User: The target is a bacterial DUF885 domain-containing protein.

Target sequence: MIDEGFGGAAPNAKPSEDEIQRAAKYRMVQAQAAMLRLCRLCVSIKMHTQGMSVEDATKFFQENCFMEEKPARAEAMRGTFDLAYGNYSLGKLEILKLRADYQAQEGDKFSLKKFHDELLNHGMLPIRLLREVMLKDKAKWDEVL

Starting minibinder: MSEESEEEDAIHAVFASFFEDILEAMKSSKDPDELDRLAIQGDELVEVYEEFVEDVEEEEEES

The predicted pose of the binder on its target:
């Protein structure tokens, strides 16, 4: 009774089948976390350089990282917005966010040249102040990321 | 799109292909030791990729 696998320990005891299965499960969870990092990098690259849609990114997470549809869609949507997604630098992401908000504001009038000219006209302002001078919608001024 | 931007996108795509190769190997493996090795290989590749991204961003800031 005492040494039948639930309470006692013997000298030089081998791990039980439960202990072996728990260890394998933890290593699998660690491997899945590594796979998720790789999935995020792939999706980040494909969305930003190859035009991958949120729909296709959702399928990518489901097929390559074994995620259910709803969590996979949440990851895909993070890829369009999240600062740390895909290991981009903070300063670049702040500029990309400003460009996206400026493009949404300008619509058909947007041009990359005009965006760069506006940045240069205002000089070396902190990003938050650039948002105040370039964006009309006050709700967007504090959304630096 | 400029030729430099297209070359940069091509380099990003090469890294994505490498990451996908590792993902496919990890999807097919049931060996915990192999999965650990693949995860390490992936982490090393991510470090190389992050250096490339950092170098590109420095060039954009200077231009």
């Amino acid at each position: 009774m005492i040494d039948e696998g639930f309470g006692g320990a013997a000298p030089n005891a081998k791990p039980s089948e439960d202990e072996i299965q728990r260890a394998a499960k933890y290593r699998m969870v660690q491997a899945q976390a590594a796979m998720l990092r790789l999935c995020r990098l792939c999706v980040s690259i494909k969305m930003h350089t190859q035009g991958m849609s949120v729909e296709d990114a959702t399928k990518f997470f489901q097929e390559n990282c074994f995620m259910e549809e709803k969590p996979a869609r949440a990851e895909a949507m993070r890829g369009t917005f999240d600062l740390a997604y895909g290991n981009y630098s903070l300063g670049k992401l702040e500029i990309l966010k400003l460009r996206a908000d400026y493009q949404a504001q300008e619509g058909d009038k947007f041009s990359l040249k005009k965006f760069h000219d506006e940045l240069l006209n205002h000089g070396m302002l902190p990003i938050r102040l650039l948002r105040e001078v370039m964006l009309k919608d006050k709700a967007k001024w504090d959304e630096v990321l | 799109m400029s030729e430099e931007s297209e070359e940069e996108d091509a380099i990003h795509a090469v890294f994505a292909s490498f990451f996908e190769d590792i993902l496919e190997a990890m999807k097919s493996s049931k060996d915990p030791d192999e999965l650990d090795r693949l995860a390490i290989q992936g982490d090393e590749l991510v470090e190389v990729y992050e250096e490339f991204v950092e170098d590109v961003e420095e060039e954009e800031e200077e231009s």

All structures and binding effects discussed here are computed, not measured.

The first step makes the binder mutations E20→R and D36→R. E20, in helix 1, forms a salt bridge with target K46 and rests against target F60, while D36, in helix 2, pairs with target R27. Does the variant bind better?

Expert: No, it is predicted to bind far worse, and it finds no reliable position on the target. Both mutations put a positive charge where an acid faced a basic target residue, so repulsion is the likely cause. The starting design remains the reference, the best design so far, on which the next step builds.

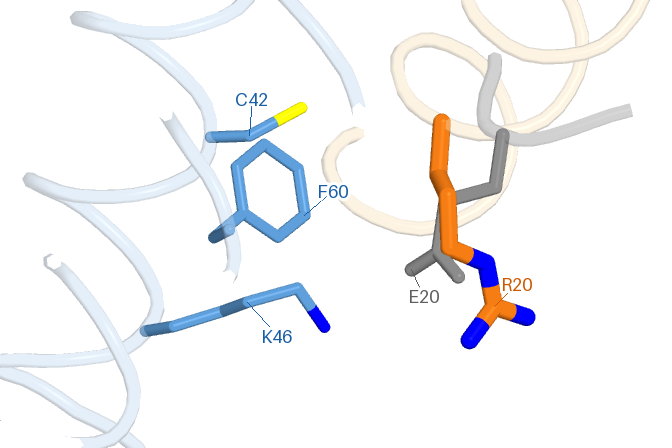
Binder E20→R is shown near target C42, K46 and F60, with the old side chain gray, the new one orange and target residues blue. In every panel, a dashed line is a polar contact in that particular model; the description keeps to bonds found in a majority of the models.

User: Binder K27, in helix 1, hydrogen-bonds to target N64 and the backbone of target E63, and lies against target F66. Does K27→H, together with D36→N at the bridge to target R27, make the binder stickier?

Expert: No, it is expected to be much less sticky, so the reference stays. No dependable binding arrangement emerges. Histidine may fall short of lysine's hydrogen-bond partners, and asparagine keeps aspartate's shape but gives up the charge that attracts arginine.

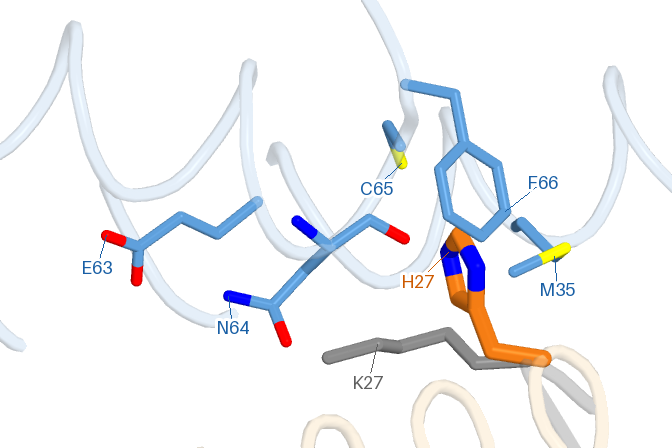
Binder K27→H is overlaid on the earlier pose, beside target M35, E63, N64, C65 and F66.

User: In binder helix 2, L35 touches target M28 and E60 has no lasting contact. Would L35→Y with E60→Q hurt the binder's grip?

Expert: Yes, the predicted grip weakens, and neither mutation is kept. The variant's placement is uncertain. Tyrosine may be too bulky for the space leucine fills, though an effect of the lost charge at position 60 cannot be excluded.

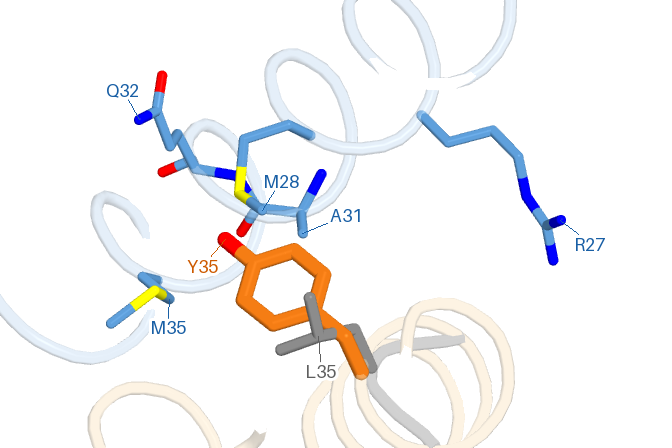
Binder L35→Y is superimposed on the earlier pose, near target R27, M28, A31, Q32 and M35.

User: Also in helix 2, binder P32 leans on target R27, while binder E57 has no regular partner. Which way do P32→L and E57→R shift affinity?

Expert: Upward; predicted affinity rises, and this variant becomes the reference. The binder shifts its pose, and L32 nestles against target A24, R27 and M28, with a backbone hydrogen bond to that arginine. Binder R57 makes no stable contact here, so leucine's broader nonpolar packing is the likelier explanation, although the two mutations are not tested separately.

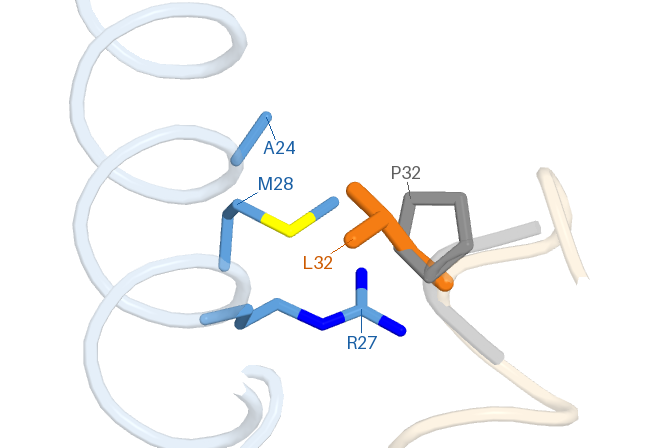
Binder P32→L is shown with target A24, R27 and M28, the old binder overlaid on the new pose.

User: Does D36→K with E54→F improve binding? Binder D36 pairs with target R27, and E54, farther along binder helix 2, has no consistent contact.

Expert: No, computed binding falls sharply, with no clear docking position, and the reference is unchanged. Lysine would face the target's arginine with a like charge, which fits the earlier losses involving D36. The phenylalanine's share is unknown.

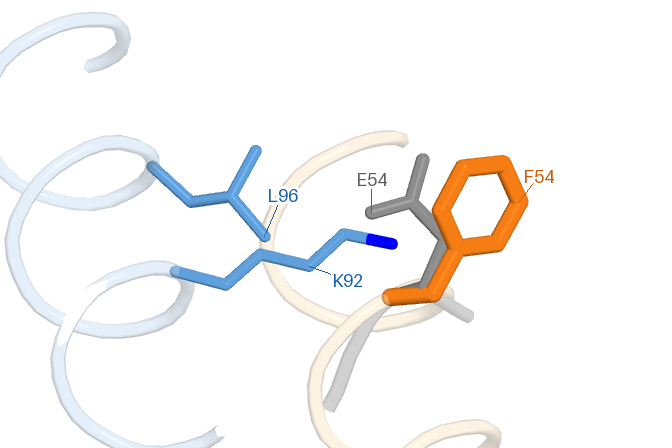
Binder E54→F is placed on the earlier pose, near target K92 and L96.

User: Binder A16, in helix 1, sits against target I45, and binder G42, in helix 2, grazes target L38. Do A16→I and G42→Y make it stickier?

Expert: No, it is modelled as less sticky, and the pair is dropped. I16 reaches target I45, K46 and Q50, Y42 meets target R37 and L38, and binder L23 picks up target N64. However, binder F19, E20 and V46 lose their packing against target C42, F60 and L41, respectively. The added bulk may wedge apart surfaces that already fit.

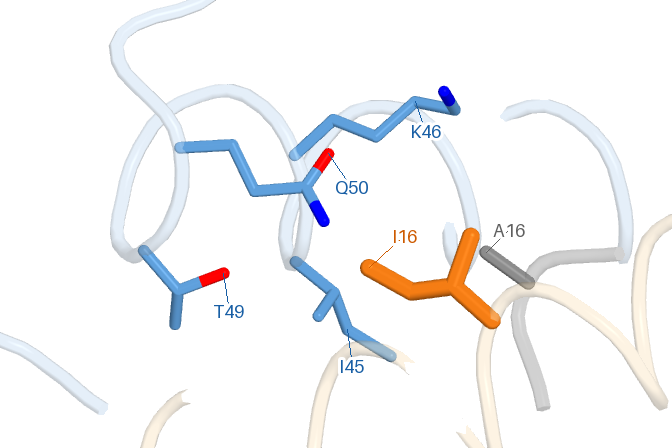
Binder A16→I is shown with target I45, K46, T49 and Q50.

User: In helix 1, binder E20 contacts target K46 and F60, and binder I22 touches target L38. Would E20→D with I22→W loosen the grip?

Expert: Yes, binding is predicted to weaken greatly, so the reference stands. The variant has no well-defined pose. Aspartate keeps the charge but is one carbon shorter, perhaps too short to reach the target's lysine, while tryptophan may crowd target L38.

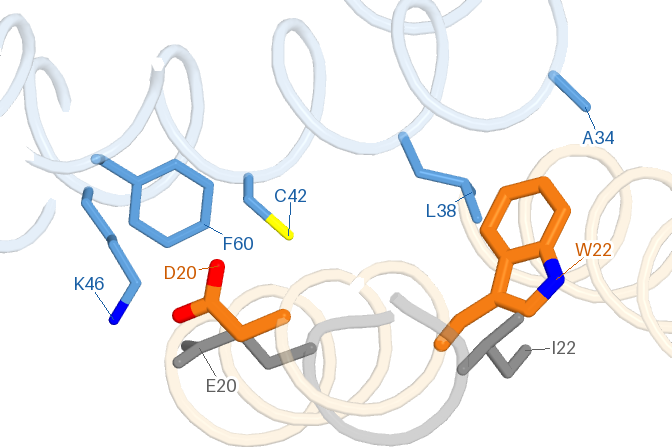
Binder E20→D and I22→W are overlaid on the earlier pose, with target A34, L38, C42, K46 and F60.

User: Binder L23, in helix 1, is tucked among target M35, L38, C39 and F60, and binder D36 bridges to target R27. Where does affinity go with L23→A and D36→R?

Expert: Steeply downward in the prediction, and both mutations are discarded. No convincing complex forms. Alanine probably leaves a gap in a hydrophobic patch while arginine reverses a favorable charge, and either could account for the loss.

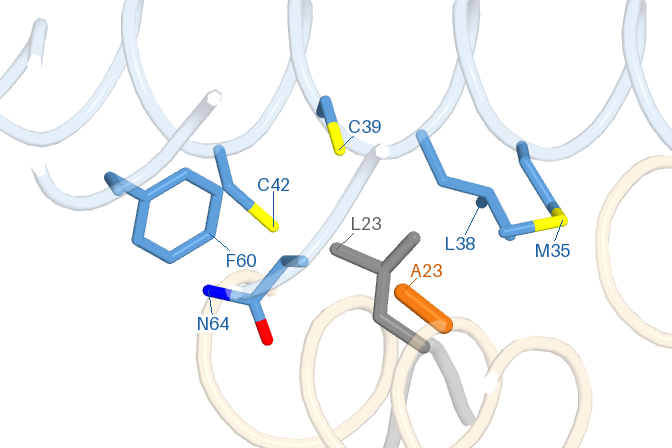
Binder L23→A is shown among target M35, L38, C39, C42, F60 and N64.

User: Binder L32 spans target A24, R27 and M28, while E50, in binder helix 2, has no firm contact in this reference. Do L32→V and E50→H give better binding?

Expert: No, predicted binding is worse, and the reference holds. The pose moves, V32 touches only target R27, and H50 finds no steady partner. Valine is also hydrophobic, so the loss suggests that position 32 needs leucine's reach as well as its nonpolar character.

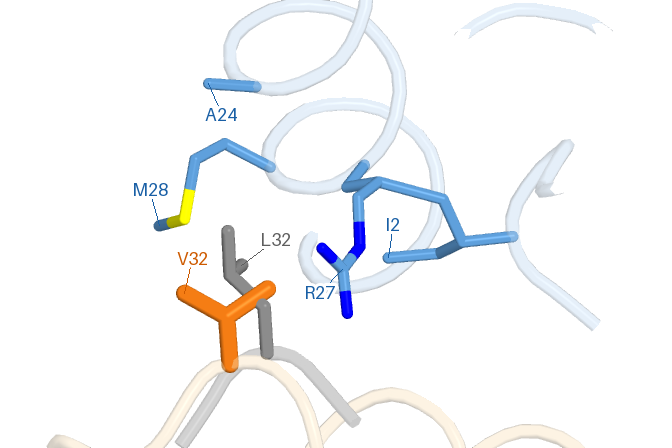
Binder L32→V is shown with target I2, A24, R27 and M28.

User: Early in binder helix 1, S5 has no persistent contact and D9 only brushes target T49. Do S5→D and D9→L make the binder stickier?

Expert: Yes, it is predicted to be stickier, and both mutations enter the reference. In a shifted pose, D5 meets target L93 and L9 lies against target T49 and L93. Binder E8, H12 and V53 also gain contacts with target L93, L90 and N87, respectively. Leucine plausibly suits this largely nonpolar patch better than aspartate does at position 9, but D5 may contribute too.

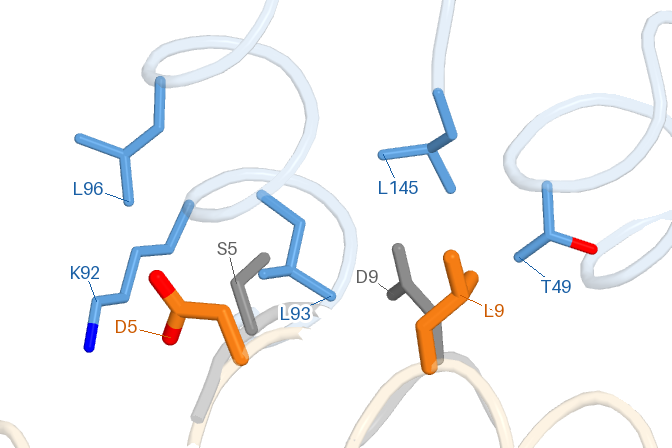
Binder S5→D and D9→L are shown with target T49, K92, L93, L96 and L145, the old binder overlaid on the new pose.

User: Binder H12 now rests on target L90, and E24, also in binder helix 1, has no stable partner. Would H12→P with E24→K hurt the grip?

Expert: Yes, it is expected to weaken binding, so neither is carried forward. P12 only skims target I45, and K24 makes no lasting contact. Binder E20 loses its packing against target K46, and binder K27 loses its hold on target N64. Proline lacks the backbone hydrogen that a helix uses for bonding, so a distorted helix 1 could explain these distant losses.

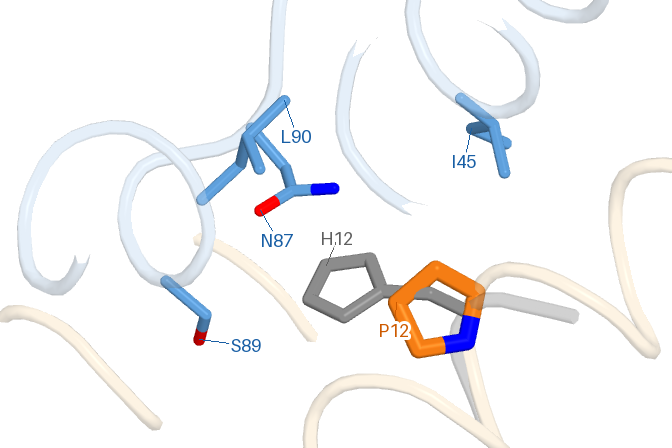
Binder H12→P is shown near target I45, N87, S89 and L90.

User: Predict how H12→Y with L32→E shifts affinity. The binder's histidine touches target L90, and its leucine covers target A24, R27 and M28.

Expert: Downward; computed affinity drops, leaving the reference in place. Y12 makes only glancing contact with target I45, N87 and S89, and binder E8 loses target L93. E32 keeps target A24 and the backbone hydrogen bond and adds a salt bridge to target R27, but gives up target M28. The extra charge pair apparently cannot repay the packing lost at the two sites.

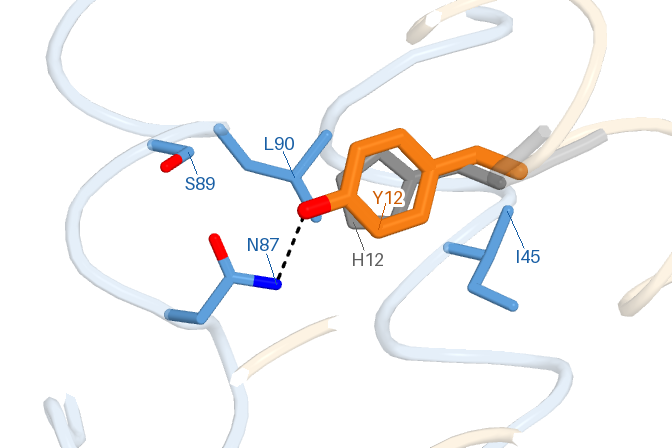
Binder H12→Y is shown near target I45, N87, S89 and L90.

User: Binder K27 hydrogen-bonds to target N64 and touches target F66, while binder D33, in helix 2, forms a salt bridge with target R27. Does K27→L with D33→P bind better?

Expert: No, it is predicted to bind far worse and is set aside. L27 fits against target M35, N64 and F66, but its side chain cannot hydrogen-bond, and P33 has no steady contact. Losing both polar links is a likely cause, and proline may also disturb the start of helix 2.

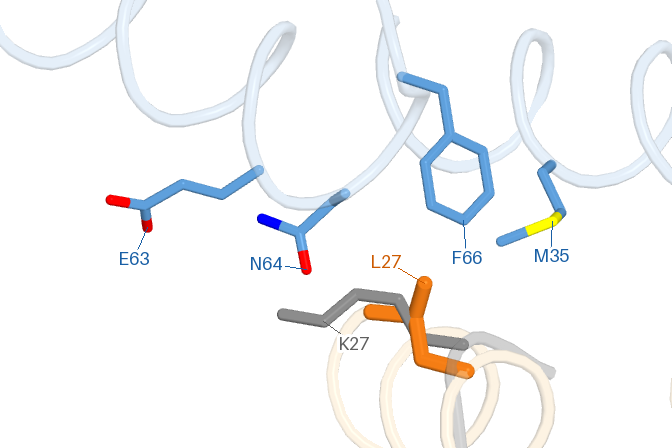
Binder K27→L is shown with target M35, E63, N64 and F66.

User: Binder E20 pairs with target K46, and binder L23 fills the patch of target M35, L38, C39 and F60. Is it stickier with E20→D and L23→E?

Expert: No, it is modelled as much less sticky, with no trustworthy pose, so the reference stays. Burying glutamate's charge among nonpolar side chains is probably costly, and the shorter acid at position 20 may strain the salt bridge.

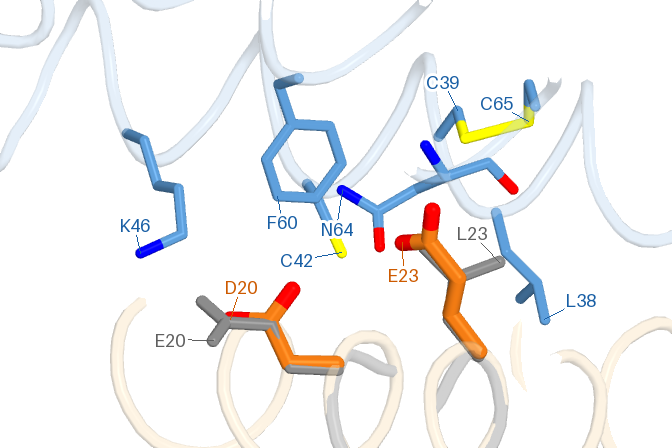
Binder L23→E and E20→D are superimposed on the earlier pose, with target L38, C39, C42, K46, F60, N64 and C65.

User: Would L9→T with L23→H weaken the hold? Binder L9 touches target T49 and L93, and binder L23 occupies that same hydrophobic patch around target L38.

Expert: Yes, the predicted hold is far weaker, and both leucines are retained. The variant cannot be placed reliably. Threonine is shorter and more polar than leucine, and histidine brings a flat, polar ring, so both sites probably lose hydrophobic fit.

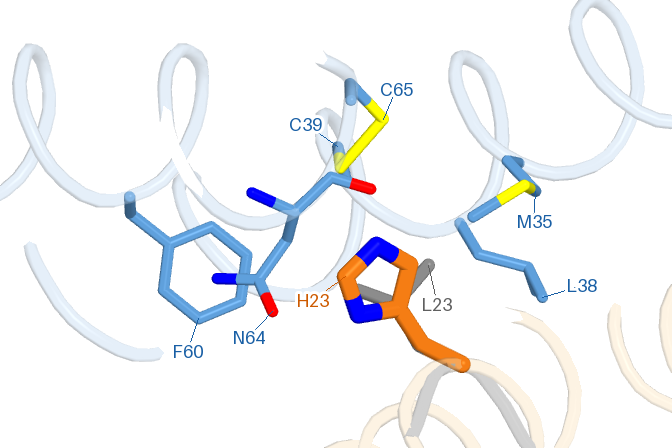
Binder L23→H is overlaid on the earlier pose, among target M35, L38, C39, F60, N64 and C65.

User: In binder helix 2, V46 contacts target R37 and L41, while its neighbor E47 has no regular partner. Which way do V46→A and E47→D move affinity?

Expert: Upward; affinity is predicted to rise, making this the new reference. A46 still touches target R37 but no longer target L41, and D47 forms a salt bridge with the arginine. The smaller side chains may let it settle against the binder's acids, though neither mutation can be credited alone.

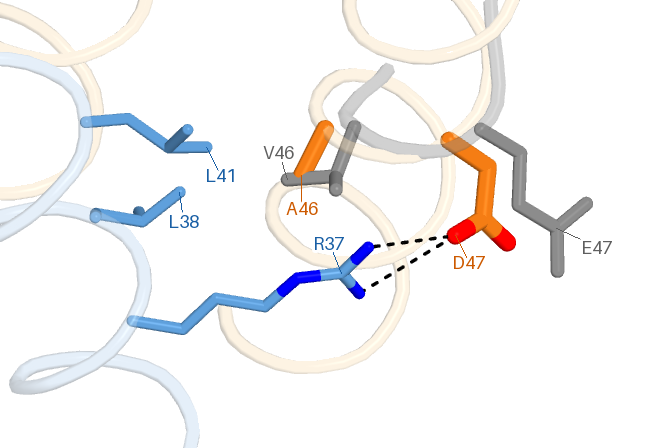
Binder V46→A and E47→D are shown with target R37, L38 and L41.

User: Binder D33 pairs with target R27, and binder L35 rests on target M28. Do D33→T and L35→M improve binding?

Expert: No, computed binding is worse, and the reference is kept. T33 scarcely reaches target R27, and M35 contacts target A31 instead of M28. Binder D36 and A39 gain packing against target R27 and A31, respectively, while binder E8 loses a hydrogen bond to target S89. The lost salt bridge and leucine contact probably outweigh the gains.

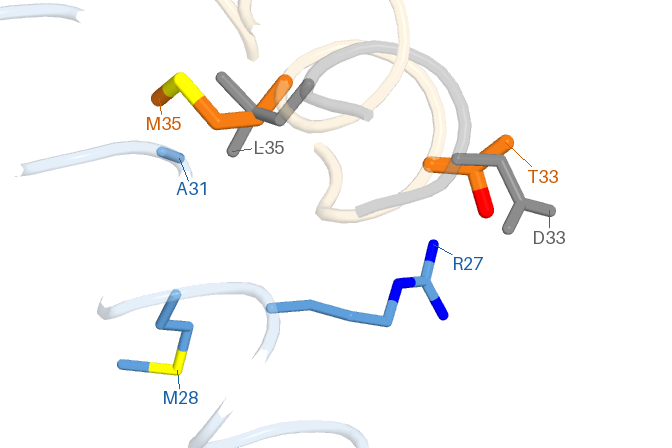
Binder L35→M and D33→T are shown with target R27, M28 and A31.

User: Which design comes out best overall?

Expert: The one carrying S5→D, D9→L, P32→L, V46→A, E47→D and E57→R. It is predicted to bind far better than the starting design, with a confidently modelled interface.

Its sequence: MSEEDEEELAIHAVFASFFEDILEAMKSSKDLDELDRLAIQGDELADVYEEFVEDVREEEEES

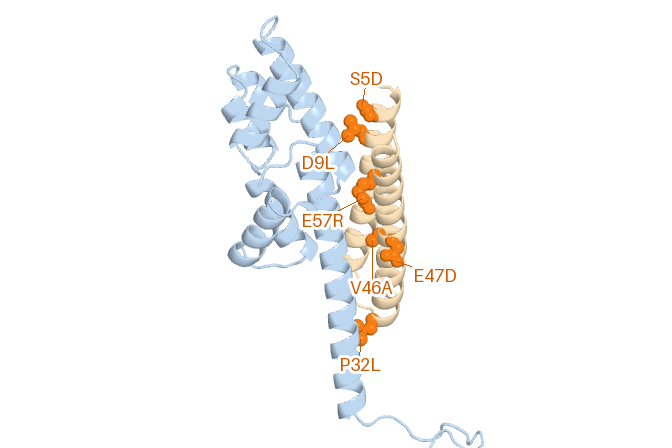
The whole final complex is shown with the target pale blue, the binder pale orange and the side chains that differ from the start as orange spheres.

User: What does this target want from a binder?

Expert: The predictions favor a hydrophobic center, with binder A16, F19, I22, L23 and M26 covering the target helix from A31 to I45. Leucine looks especially important at 23, since every variant replacing it fares far worse. Binder L32 and L35 extend the packing toward target M28, and at the other end binder D5, L9 and H12 meet target L93, T49 and L90, respectively.

Around that center, they favor acids facing the target's basic residues: binder E20 for target K46, binder D33 and D36 for target R27, binder D43, D47 and E50 for target R37, and binder E60 for target K92. Binder K27 supplies a hydrogen bond to target N64.

Because the mutations come in pairs, each single-position preference is an inference. Still, the predictions argue against removing the acids at binder positions 33 and 36, shortening or reversing the one at 20, placing small or polar residues at 23, and replacing H12, K27, L32 or L35. They also disfavor proline within the contacting stretch of helix 1 and extra bulk at 16, 22 or 42, even where it creates new contacts.